# Heavy and light chain mutations against an Enterococcus mRNA interferase

The most distinctive residue of this site was an arginine. It followed two lysines in the target's sequence and gave the surface a strongly basic patch. The target was an mRNA interferase from Enterococcus, a type of enzyme that cuts messenger RNA. The binder was an antibody Fv, a heavy and a light variable domain. No binding was measured: the structures, and every effect on binding described here, were computed by models.

Target: MVRQGDILFIDLNPTKGNEMAKKRPCVVVSNDYYNKSFNTVLVMPISSSKKYLEEKFVRSNAFQTVTETQKSKVQGTILCQHIRSVDLLHRSNLEVVDTVTAEMKERLSEITKYFF

Starting binder, heavy then light: VH: EVQLQESGPSLVKPSQTLSLTCSVTGDSVEYQVWSWIRKFPGNKLEYMGYITYEGEKGYHPSLKSRISITRDTSKNQYYLQLNSVTTEDTATYYCASGNLIVWGAGTTVTVSS VL: DIVLTQSPATLSVTPGDSVSLSCRASQSVRNYLHWYQQKSHESPRLLIKYASTLMSGIPSRFSGSGSGTDFTLSINSVETEDFGMYFCQQNYSELPTFGGGTKLEIK

In silico complex, binder last:
């Protein structure tokens, strides 16, 4: 069972237009009750591109730089505006590879409130 | 625990292609950005290039025309290919994680006739 | 690419001395500046990440400071195992770069 803050590699294909594509790490942002209750979870993709270290992106809550994770395996920028519902069973091998810090988990929860 | 091990020839002739393999254990090669670095005689380090978890590649500008970094997820390995080597390519070659925390032991490659 | 200039090239010291190593970047790297130690016949070892964060298992006599373009690695009371090469490395730009190194050697 995946938990809020878990990171899995998820195949986001197929996509259209400006949607984030490819197999990439994604952080689960839906809470544990939601994840247990439904067959899909809400995720935010992570990008390895260093363009997101530029000041204009760092100032925006939609771009969350990941410098630390529980297992130190995943780095990059969480693209919060690309939040997506996914079926983990059919888009991943269900392997949790890392987890964000408690601080980042709380921050992502607060950020989702700004979208709604 | 992630471990990296370089393998390949210790001697390569000028104009040939240098091919090195990095074997990854304790993690999937798909999960991370992976790097190749070399250390020249005289202790200068050069970052050669990377392959990202998305499959994107970036190379040092001076190597761009002759370098290739690839990976094979079924073997859990990633590779360096450096074409048209000269004696200036004599160095110790390291594979490393993209955050440069985990390094292989290094393999010394001499380019000589 | 971002050039990192380390100075001095060599420091000759007696164990017990305190030292500072300089790294200057050609443009701002914010705090994406890291310090490595490399002893003979070993792979580089990360000492300090993000300018000032000491890695687990690294003695507290090591410290880092700075941001932007000017960075310092300090070793308080050098011990015999500290001799070797020290490199700074930036991971801010698409292509990471290393400084030229400072050799810490026994006087």
């Amino acid at each position: 069972m995946v938990r809020q803050g878990d990171i899995l590699f998820i195949d986001l294909n197929p996509t259209k237009g400006n949607e984030m594509a490819k197999k990439r790490p994604c952080v689960v942002v839906s809470n544990d009750y939601y994840n247990k209750s439904f067959n899909t979870v809400l995720v935010m993709p992570i990008s390895s591109s260093k363009k997101y270290l530029e000041e204009k992106f760092v100032r925006s809550n939609a771009f969350q730089t990941v410098t630390e994770t529980q297992k130190s395996k995943v780095q990059g920028t969480i693209l919060c505006q690309h939040i997506r519902s996914v079926d983990l069973l059919h888009r991943s091998n269900l392997e949790v590879v890392d987890t964000v810090t408690a601080e980042m988990k709380e921050r992502l929860s607060e950020i989702t409130k700004y979208f709604f | 625990e992630v471990q990296l091990q370089e393998s390949g020839p210790s001697l390569v002739k000028p104009s040939q292609t240098l091919s090195l393999t990095c074997s990854v254990t304790g993690d999937s090669v798909e999960y991370q950005v992976w790097s190749w670095i070399r250390k020249f005689p005289g202790n200068k380090l050069e970052y050669m290039g990377y392959i990202t978890y998305e499959g994107e590649k970036g190379y040092h500008p001076s190597l761009k025309s002759r370098i290739s970094i690839t990976r094979d997820t079924s073997k859990n390995q990633y590779y360096l290919q450096l074409n048209s080597v000269t004696t200036e390519d004599t160095a110790t070659y390291y594979c490393a994680s993209g955050n440069l925390i985990v390094w292989g032991a290094g393999t010394t490659v001499t380019v000589s006739s | 690419d971002i050039v990192l200039t380390q100075s001095p090239a060599t420091l000759s010291v007696t164990p017990g001395d305190s030292v500072s190593l300089s790294c200057r970047a050609s443009q701002s790297v914010r705090n994406y500046l890291h310090w490595y130690q490399q002893k003979s016949h070993e792979s580089p070892r990360l000492l300090i990440k993000y300018a000032s964060t000491l890695m687990s298992g690294i003695p507290s006599r090591f410290s880092g400071s700075g941001s932007g373009t000017d960075f310092t690695l300090s070793i308080n009371s050098v011990e015999t195992e500290d001799f070797g090469m020290y490199f700074c490395q930036q991971n801010y730009s698409e292509l990471p770069t290393f400084g030229g190194g400072t050799k810490l050697e026994i006087k």

Numbering ran sequentially along each chain, not by an antibody scheme. In the starting model, heavy Glu54 (CDR-H2) formed a salt bridge with target Arg24 and hydrogen-bonded to Ser48. Heavy Glu56 and Glu30 paired with target Lys22 and Lys23, and heavy Asp27 with Lys73. Heavy Tyr31 and Tyr53 covered target Phe9 and its neighbours. The light chain sat around target Lys50 and Leu53. This design was the first baseline.

## Step 1: heavy E54D + light Y92F

With heavy E54D + light Y92F in place, the target was predicted to be engaged far worse than by the baseline, which stayed unchanged. Heavy Glu54 had held target Arg24 and Ser48; Asp54 paired with target Lys22 instead. In CDR-L3, light Phe92 still packed against target Leu53, as Tyr92 had. Heavy Tyr31 also lost its contacts with target Glu95. Aspartate keeps the negative charge on a shorter side chain, which may explain the lost Arg24 contact, but the pair was not separated.

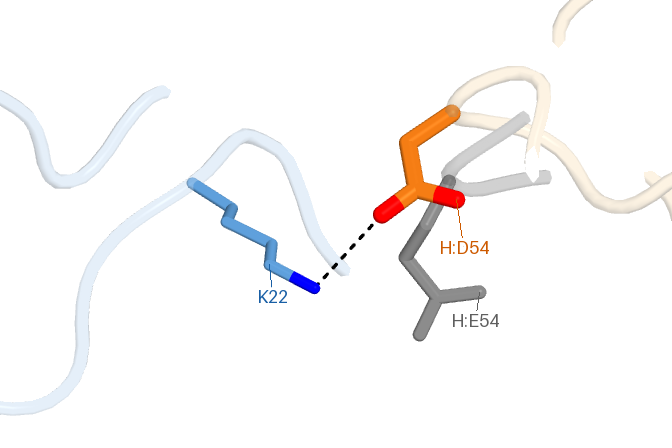
Heavy E54D beside target Lys22, with the old binder laid onto the new pose; old side chain gray, new one orange, target residues blue. Each close-up shows one of several predicted models, with close polar atoms joined by dashes; some don't hold up in repeat predictions, and the text doesn't count them.

## Step 2: light N91G

Predicted affinity annotation (light N91G): a large decline from the baseline, which was kept. Light Asn91, in CDR-L3, had used its side chain to hydrogen-bond with target Lys50. Glycine has no side chain to offer, and the model found no dependable placement for it. As the only mutation in this step, it suggested that the polar side chain mattered here.

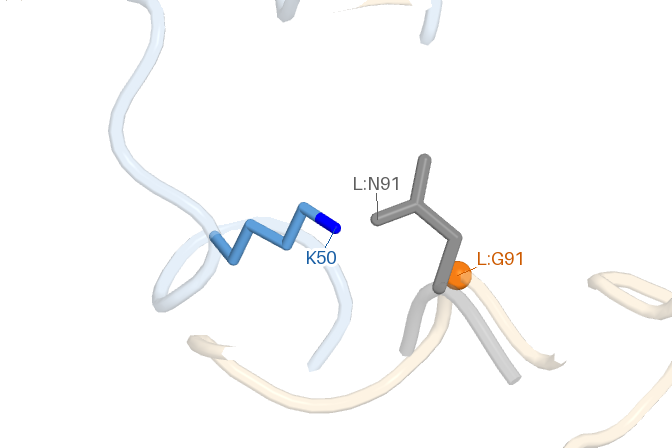
Light N91G beside target Lys50.

## Step 3: heavy Y31G + heavy N99G

The predicted binding outcome for heavy Y31G + heavy N99G, with the baseline as the point of comparison, was a large loss, and the baseline stood. Heavy Tyr31, in CDR-H1, had packed on target Phe9, Glu95 and Val97 and hydrogen-bonded to Glu95. Heavy Asn99, in CDR-H3, had made only slight contact with target Ser72 and Gln75. Neither glycine was placed reliably. Losing the large aromatic side chain probably hurt, though the two changes came together.

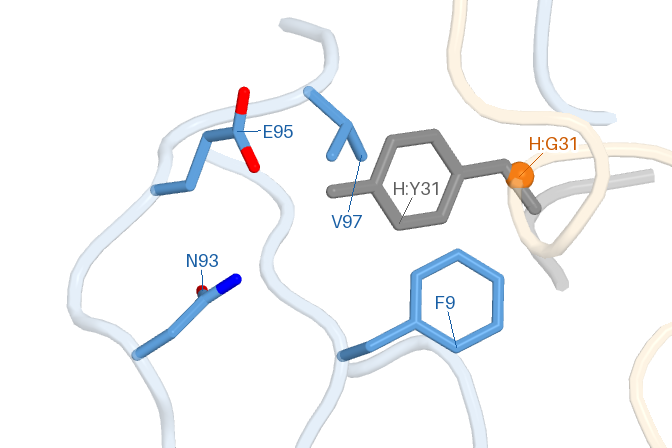
Heavy Y31G with target Phe9, Asn93, Glu95 and Val97.

## Step 4: heavy T52Q + heavy E56W

What happened to predicted binding with heavy T52Q + heavy E56W was that it went down sharply, so the baseline was retained. Both positions lie in CDR-H2. Heavy Thr52 had packed on target Ser48, where Gln52 made only glancing contact. Heavy Glu56 had formed a salt bridge with target Lys22; Trp56 held nothing consistently. Tryptophan carries no charge to pair with a lysine, a likely part of the problem. Heavy Asn99 gained a hydrogen bond to the backbone of target Ser72, but heavy Asp27 lost its salt bridge with Lys73.

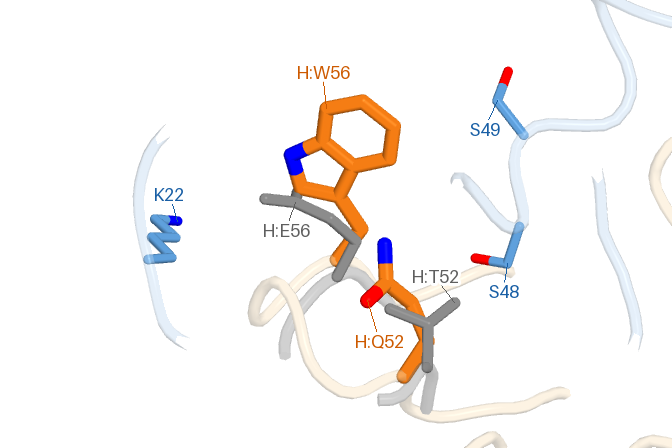
Heavy T52Q + heavy E56W with target Lys22, Ser48 and Ser49.

## Step 5: heavy Y53F + heavy E54L

With heavy Y53F + heavy E54L in place, the target was expected to be engaged far worse than by the baseline, which remained in use. Heavy Tyr53 had packed on target Phe9, Pro25 and Ser48 and hydrogen-bonded to the backbones of Ser48 and Gln75. Its neighbour Glu54 had held Arg24 and Ser48. The model could not place either replacement with assurance. Phenylalanine lacks tyrosine's hydroxyl and leucine lacks glutamate's charge, so the pair plausibly gave up polar contacts at both positions.

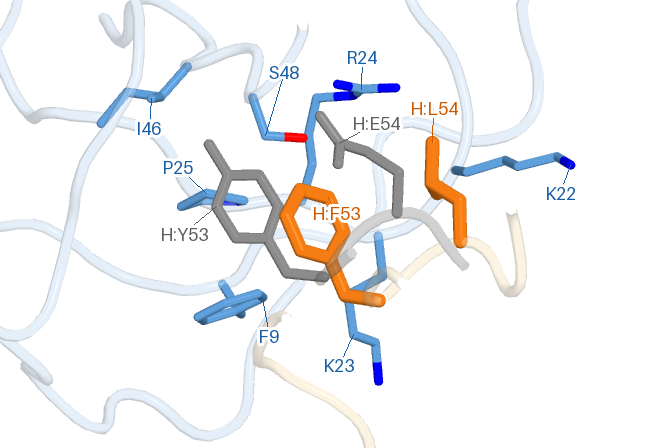
Heavy Y53F + heavy E54L with target Phe9, Lys22, Lys23, Arg24, Pro25, Ile46 and Ser48.

## Step 6: heavy Y31L + heavy T52H

Predicted affinity annotation (heavy Y31L + heavy T52H): a large decline from the baseline, which was not replaced. Heavy Tyr31 had combined packing on target Phe9, Glu95 and Val97 with a hydrogen bond to Glu95. Heavy Thr52 had packed on target Ser48. Both new side chains were left in uncertain positions. Leucine is greasy but cannot hydrogen-bond through its side chain, which may make it a poor stand-in beside Glu95; histidine's share could not be told apart.

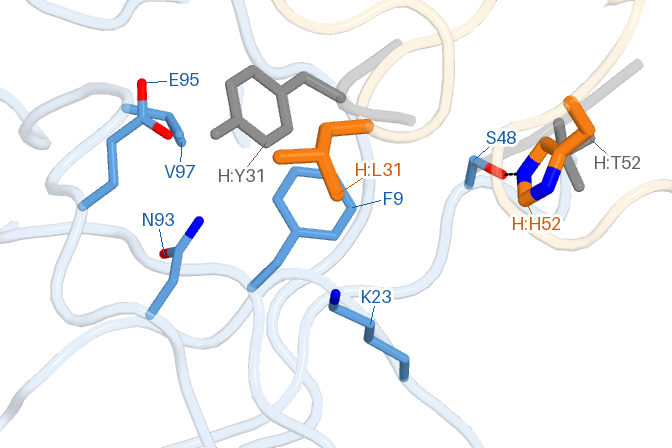
Heavy Y31L + heavy T52H with target Phe9, Lys23, Ser48, Asn93, Glu95 and Val97.

## Step 7: light Y92L

The predicted binding outcome for light Y92L, with the baseline as the point of comparison, was a gain, and this design became the new baseline. Light Leu92 packed on target Leu53, just as Tyr92 had. Nearby, light Asn91 exchanged its side-chain hydrogen bond to target Lys50 for one from its backbone, and light Arg30 stopped packing on target Val58. The contacts did not account for the gain, though a small nonpolar side chain is a natural partner for a leucine.

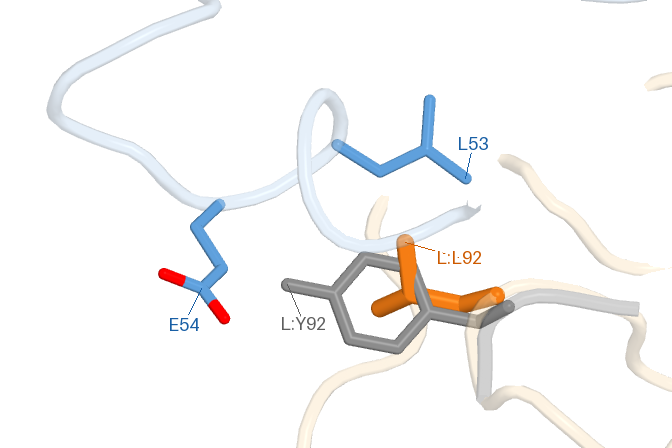
Light Y92L with target Leu53 and Glu54.

## Step 8: heavy E54K + heavy G98Y

What happened to predicted binding with heavy E54K + heavy G98Y was that it went down sharply; the light Leu92 design stayed the baseline. Heavy Glu54 had formed the salt bridge with target Arg24, while heavy Gly98, in CDR-H3, had no lasting contact. Neither Lys54 nor Tyr98 settled in a trustworthy position. Lysine set a positive charge against a basic patch, so repulsion was a reasonable suspect, but Tyr98 may have contributed.

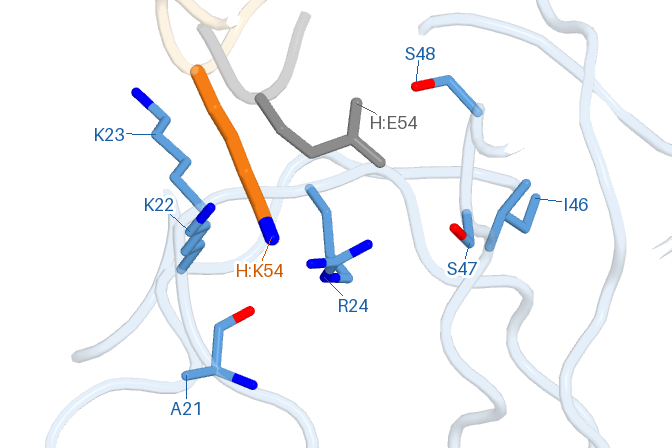
Heavy E54K, laid onto the earlier design's pose, with target Ala21, Lys22, Lys23, Arg24, Ile46, Ser47 and Ser48.

## Step 9: heavy Y53Q + heavy E54G

With heavy Y53Q + heavy E54G in place, the target was predicted to be engaged worse than by the baseline, which held its place. Heavy Gln53 still packed on target Phe9 but lost Pro25, Ser48 and the backbone hydrogen bonds of Tyr53. Gly54 kept no stable contact, so the link to Arg24 vanished. Heavy Gln32 and Thr52 also lost contacts with target Lys73 and Ser48. Removing an aromatic ring and a charge together probably weakened this loop.

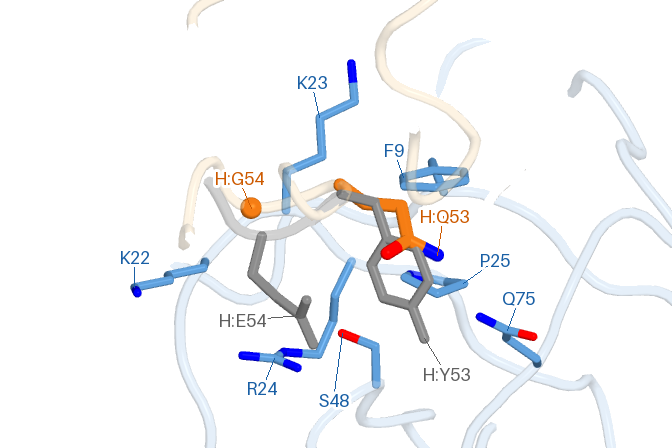
Heavy Y53Q + heavy E54G with target Phe9, Lys22, Lys23, Arg24, Pro25, Ser48 and Gln75.

## Step 10: heavy E54N + heavy N99T

Predicted affinity annotation (heavy E54N + heavy N99T): a large decline from the baseline, which was left as it was. Heavy Asn54 only grazed target Lys22 and Lys23, in place of Glu54's hold on Arg24 and Ser48. Thr99 did pack on target Gln75, more firmly than Asn99 had. Asparagine is polar but uncharged, which may be why the Arg24 salt bridge was not replaced.

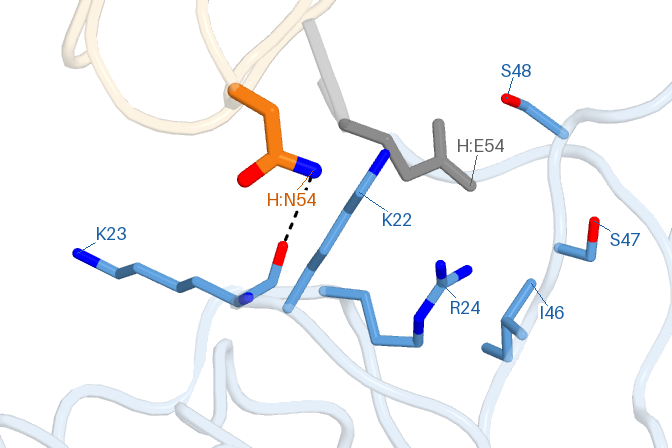
Heavy E54N with target Lys22, Lys23, Arg24, Ile46, Ser47 and Ser48.

## Step 11: light Y32M + light S93R

The predicted binding outcome for light Y32M + light S93R, with the baseline as the point of comparison, was a loss, and the baseline was kept. Light Tyr32, in CDR-L1, had packed on target Leu53; Met32 made weak contact there. In CDR-L3, light Ser93 had hydrogen-bonded to target Lys50 through its backbone, and Arg93 lost that bond. An arginine beside a lysine brings like charges together, which may have contributed.

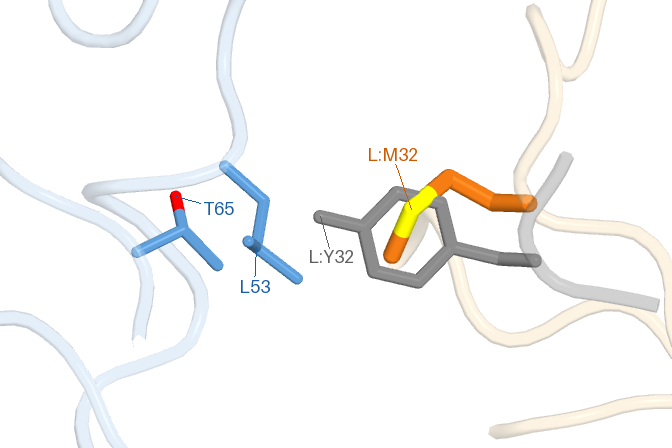
Light Y32M with target Leu53 and Thr65.

## Step 12: heavy Y31T + light Y50N

What happened to predicted binding with heavy Y31T + light Y50N was that it went down sharply, leaving the baseline in force. In the baseline, heavy Tyr31 packed on target Phe9 and Val97 and hydrogen-bonded to Asn93 and Glu95. Thr31 kept only Phe9. Light Tyr50, in CDR-L2, had packed on target Thr67, which Asn50 merely brushed. Both replacements were smaller and lacked an aromatic ring, so lost surface coverage was a likely cause.

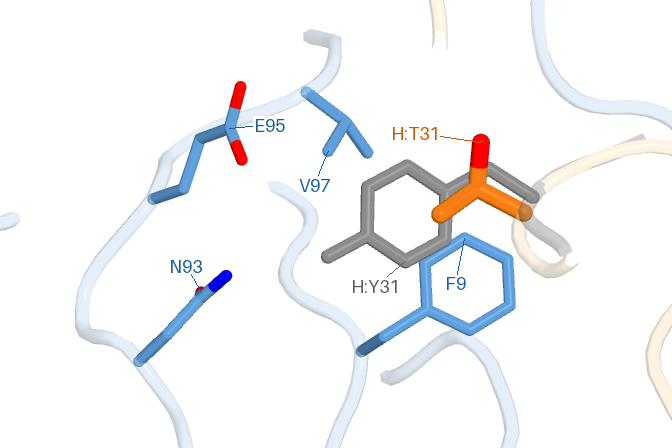
Heavy Y31T with target Phe9, Asn93, Glu95 and Val97.

## Step 13: heavy G98Q + light E94D

With heavy G98Q + light E94D in place, the target was predicted to be engaged better than by the baseline, and the pair was carried forward. Heavy Gln98 came into slight contact with target Lys50 and Gln75, where Gly98 had held nothing steadily. Light Asp94, in CDR-L3, stayed near Lys50 much as Glu94 had. These faint contacts did not explain the gain, nor show which mutation supplied it.

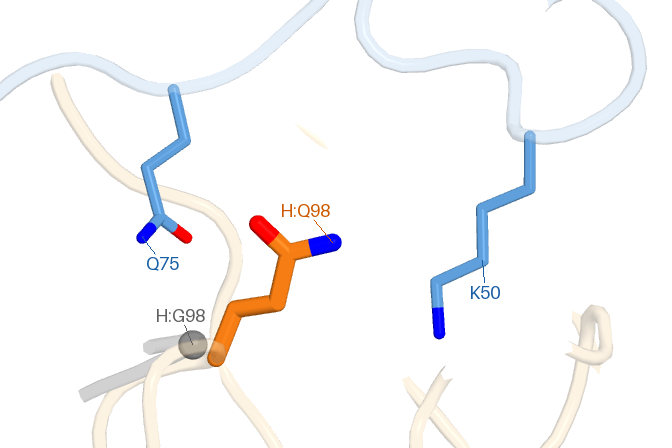
Heavy G98Q with target Lys50 and Gln75.

## Step 14: heavy V33I

Predicted affinity annotation (heavy V33I): no clear departure from the baseline, which therefore stayed. Heavy Val33, in CDR-H1, had lightly touched target Ser48, and Ile33 packed on it more fully. Isoleucine is only slightly larger than valine, and the extra contact brought no visible predicted benefit.

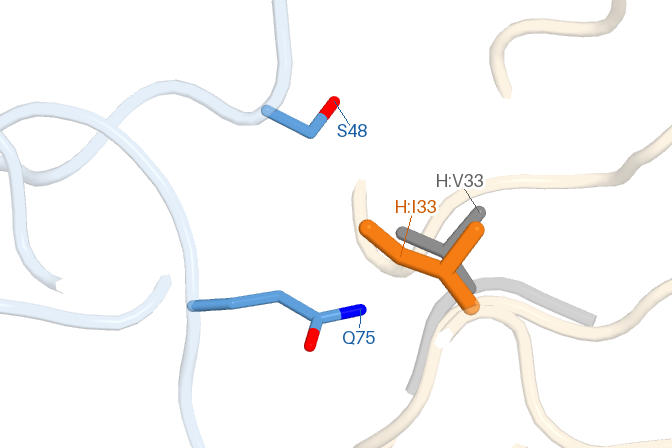
Heavy V33I with target Ser48 and Gln75.

## Step 15: heavy E30T + heavy Q98G

The predicted binding outcome for heavy E30T + heavy Q98G, with the baseline as the point of comparison, was a large loss, so the baseline was unchanged. Heavy Glu30, in CDR-H1, had formed a salt bridge with target Lys23. Thr30 only skimmed Phe9. Gly98, a return to the starting residue, kept slight contact with Gln75 but not Lys50. Threonine has no charge for Lys23, a probable cost, although the reversal at 98 was mixed in.

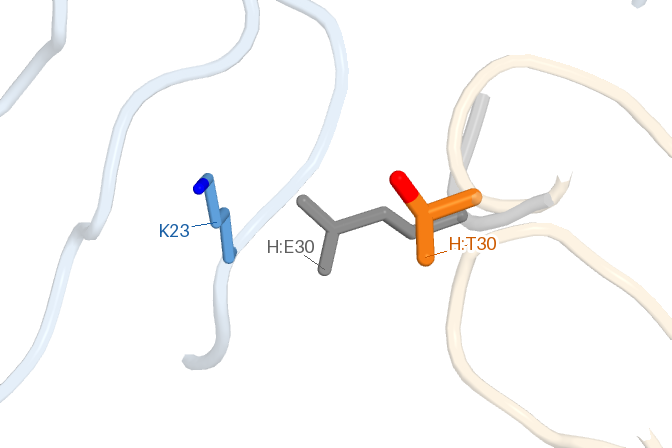
Heavy E30T beside target Lys23.

## Step 16: heavy E56D + light P96S

What happened to predicted binding with heavy E56D + light P96S was that it went up, and this design became the baseline. Heavy Asp56 preserved the salt bridge with target Lys22. Light Ser96, in CDR-L3, lost the slight contact Pro96 had made with Lys50, while light Asn91 returned to a side-chain hydrogen bond with that lysine. Keeping the negative charge fit the result, but the contacts did not reveal the source of the gain.

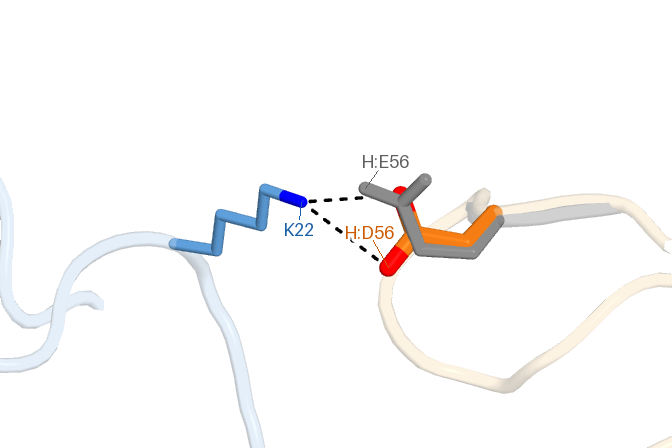
Heavy E56D beside target Lys22.

## The final design

The Step 16 design was the overall best, predicted to bind far better than the start. It carried light Y92L, heavy G98Q + light E94D, and heavy E56D + light P96S.

Final binder, heavy then light: VH: EVQLQESGPSLVKPSQTLSLTCSVTGDSVEYQVWSWIRKFPGNKLEYMGYITYEGDKGYHPSLKSRISITRDTSKNQYYLQLNSVTTEDTATYYCASQNLIVWGAGTTVTVSS VL: DIVLTQSPATLSVTPGDSVSLSCRASQSVRNYLHWYQQKSHESPRLLIKYASTLMSGIPSRFSGSGSGTDFTLSINSVETEDFGMYFCQQNLSDLSTFGGGTKLEIK

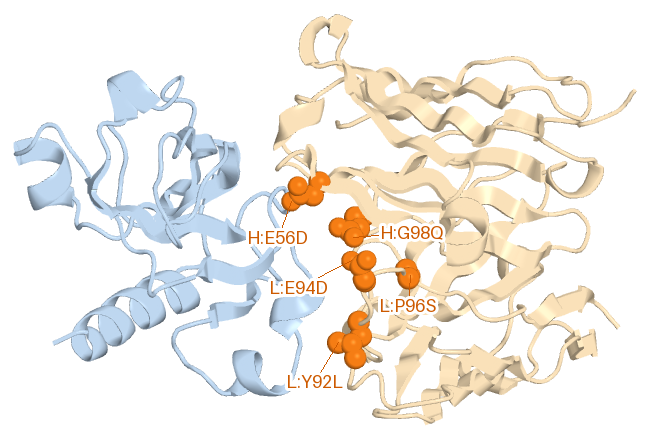
The whole final complex, target pale blue and binder pale orange, with side chains that differ from the start as orange spheres.

## What this target wants from a binder

The predictions favored acidic side chains facing the basic patch. At heavy 54, glutamate was the best residue tried: aspartate, leucine, lysine, glycine and asparagine all came with losses, though always alongside another mutation. Heavy Glu30 appeared useful opposite target Lys23, with the same caution. Heavy 56 accepted aspartate opposite Lys22 within an improved pair, while tryptophan appeared in a losing one.

Heavy 31 and 53 favored tyrosine, which offers both an aromatic surface and a hydroxyl. No replacement there escaped a loss, but none was tested alone. Heavy Thr52 also seemed best left in place, on similarly mixed evidence.

On the light chain, Asn91 had the clearest support for a polar side chain near target Lys50, because glycine was tested by itself. Leucine at 92 was likewise favored on its own, against target Leu53. Tyrosines at 32 and 50 looked worth keeping, less certainly. Heavy Gln98 belonged to a winning pair, but its own value remained unresolved.

The changes to avoid were those that removed negative charge near Lys22, Lys23 and Arg24, added positive charge there, or stripped the aromatic rings around Phe9. More contact alone was no guarantee, as heavy V33I showed.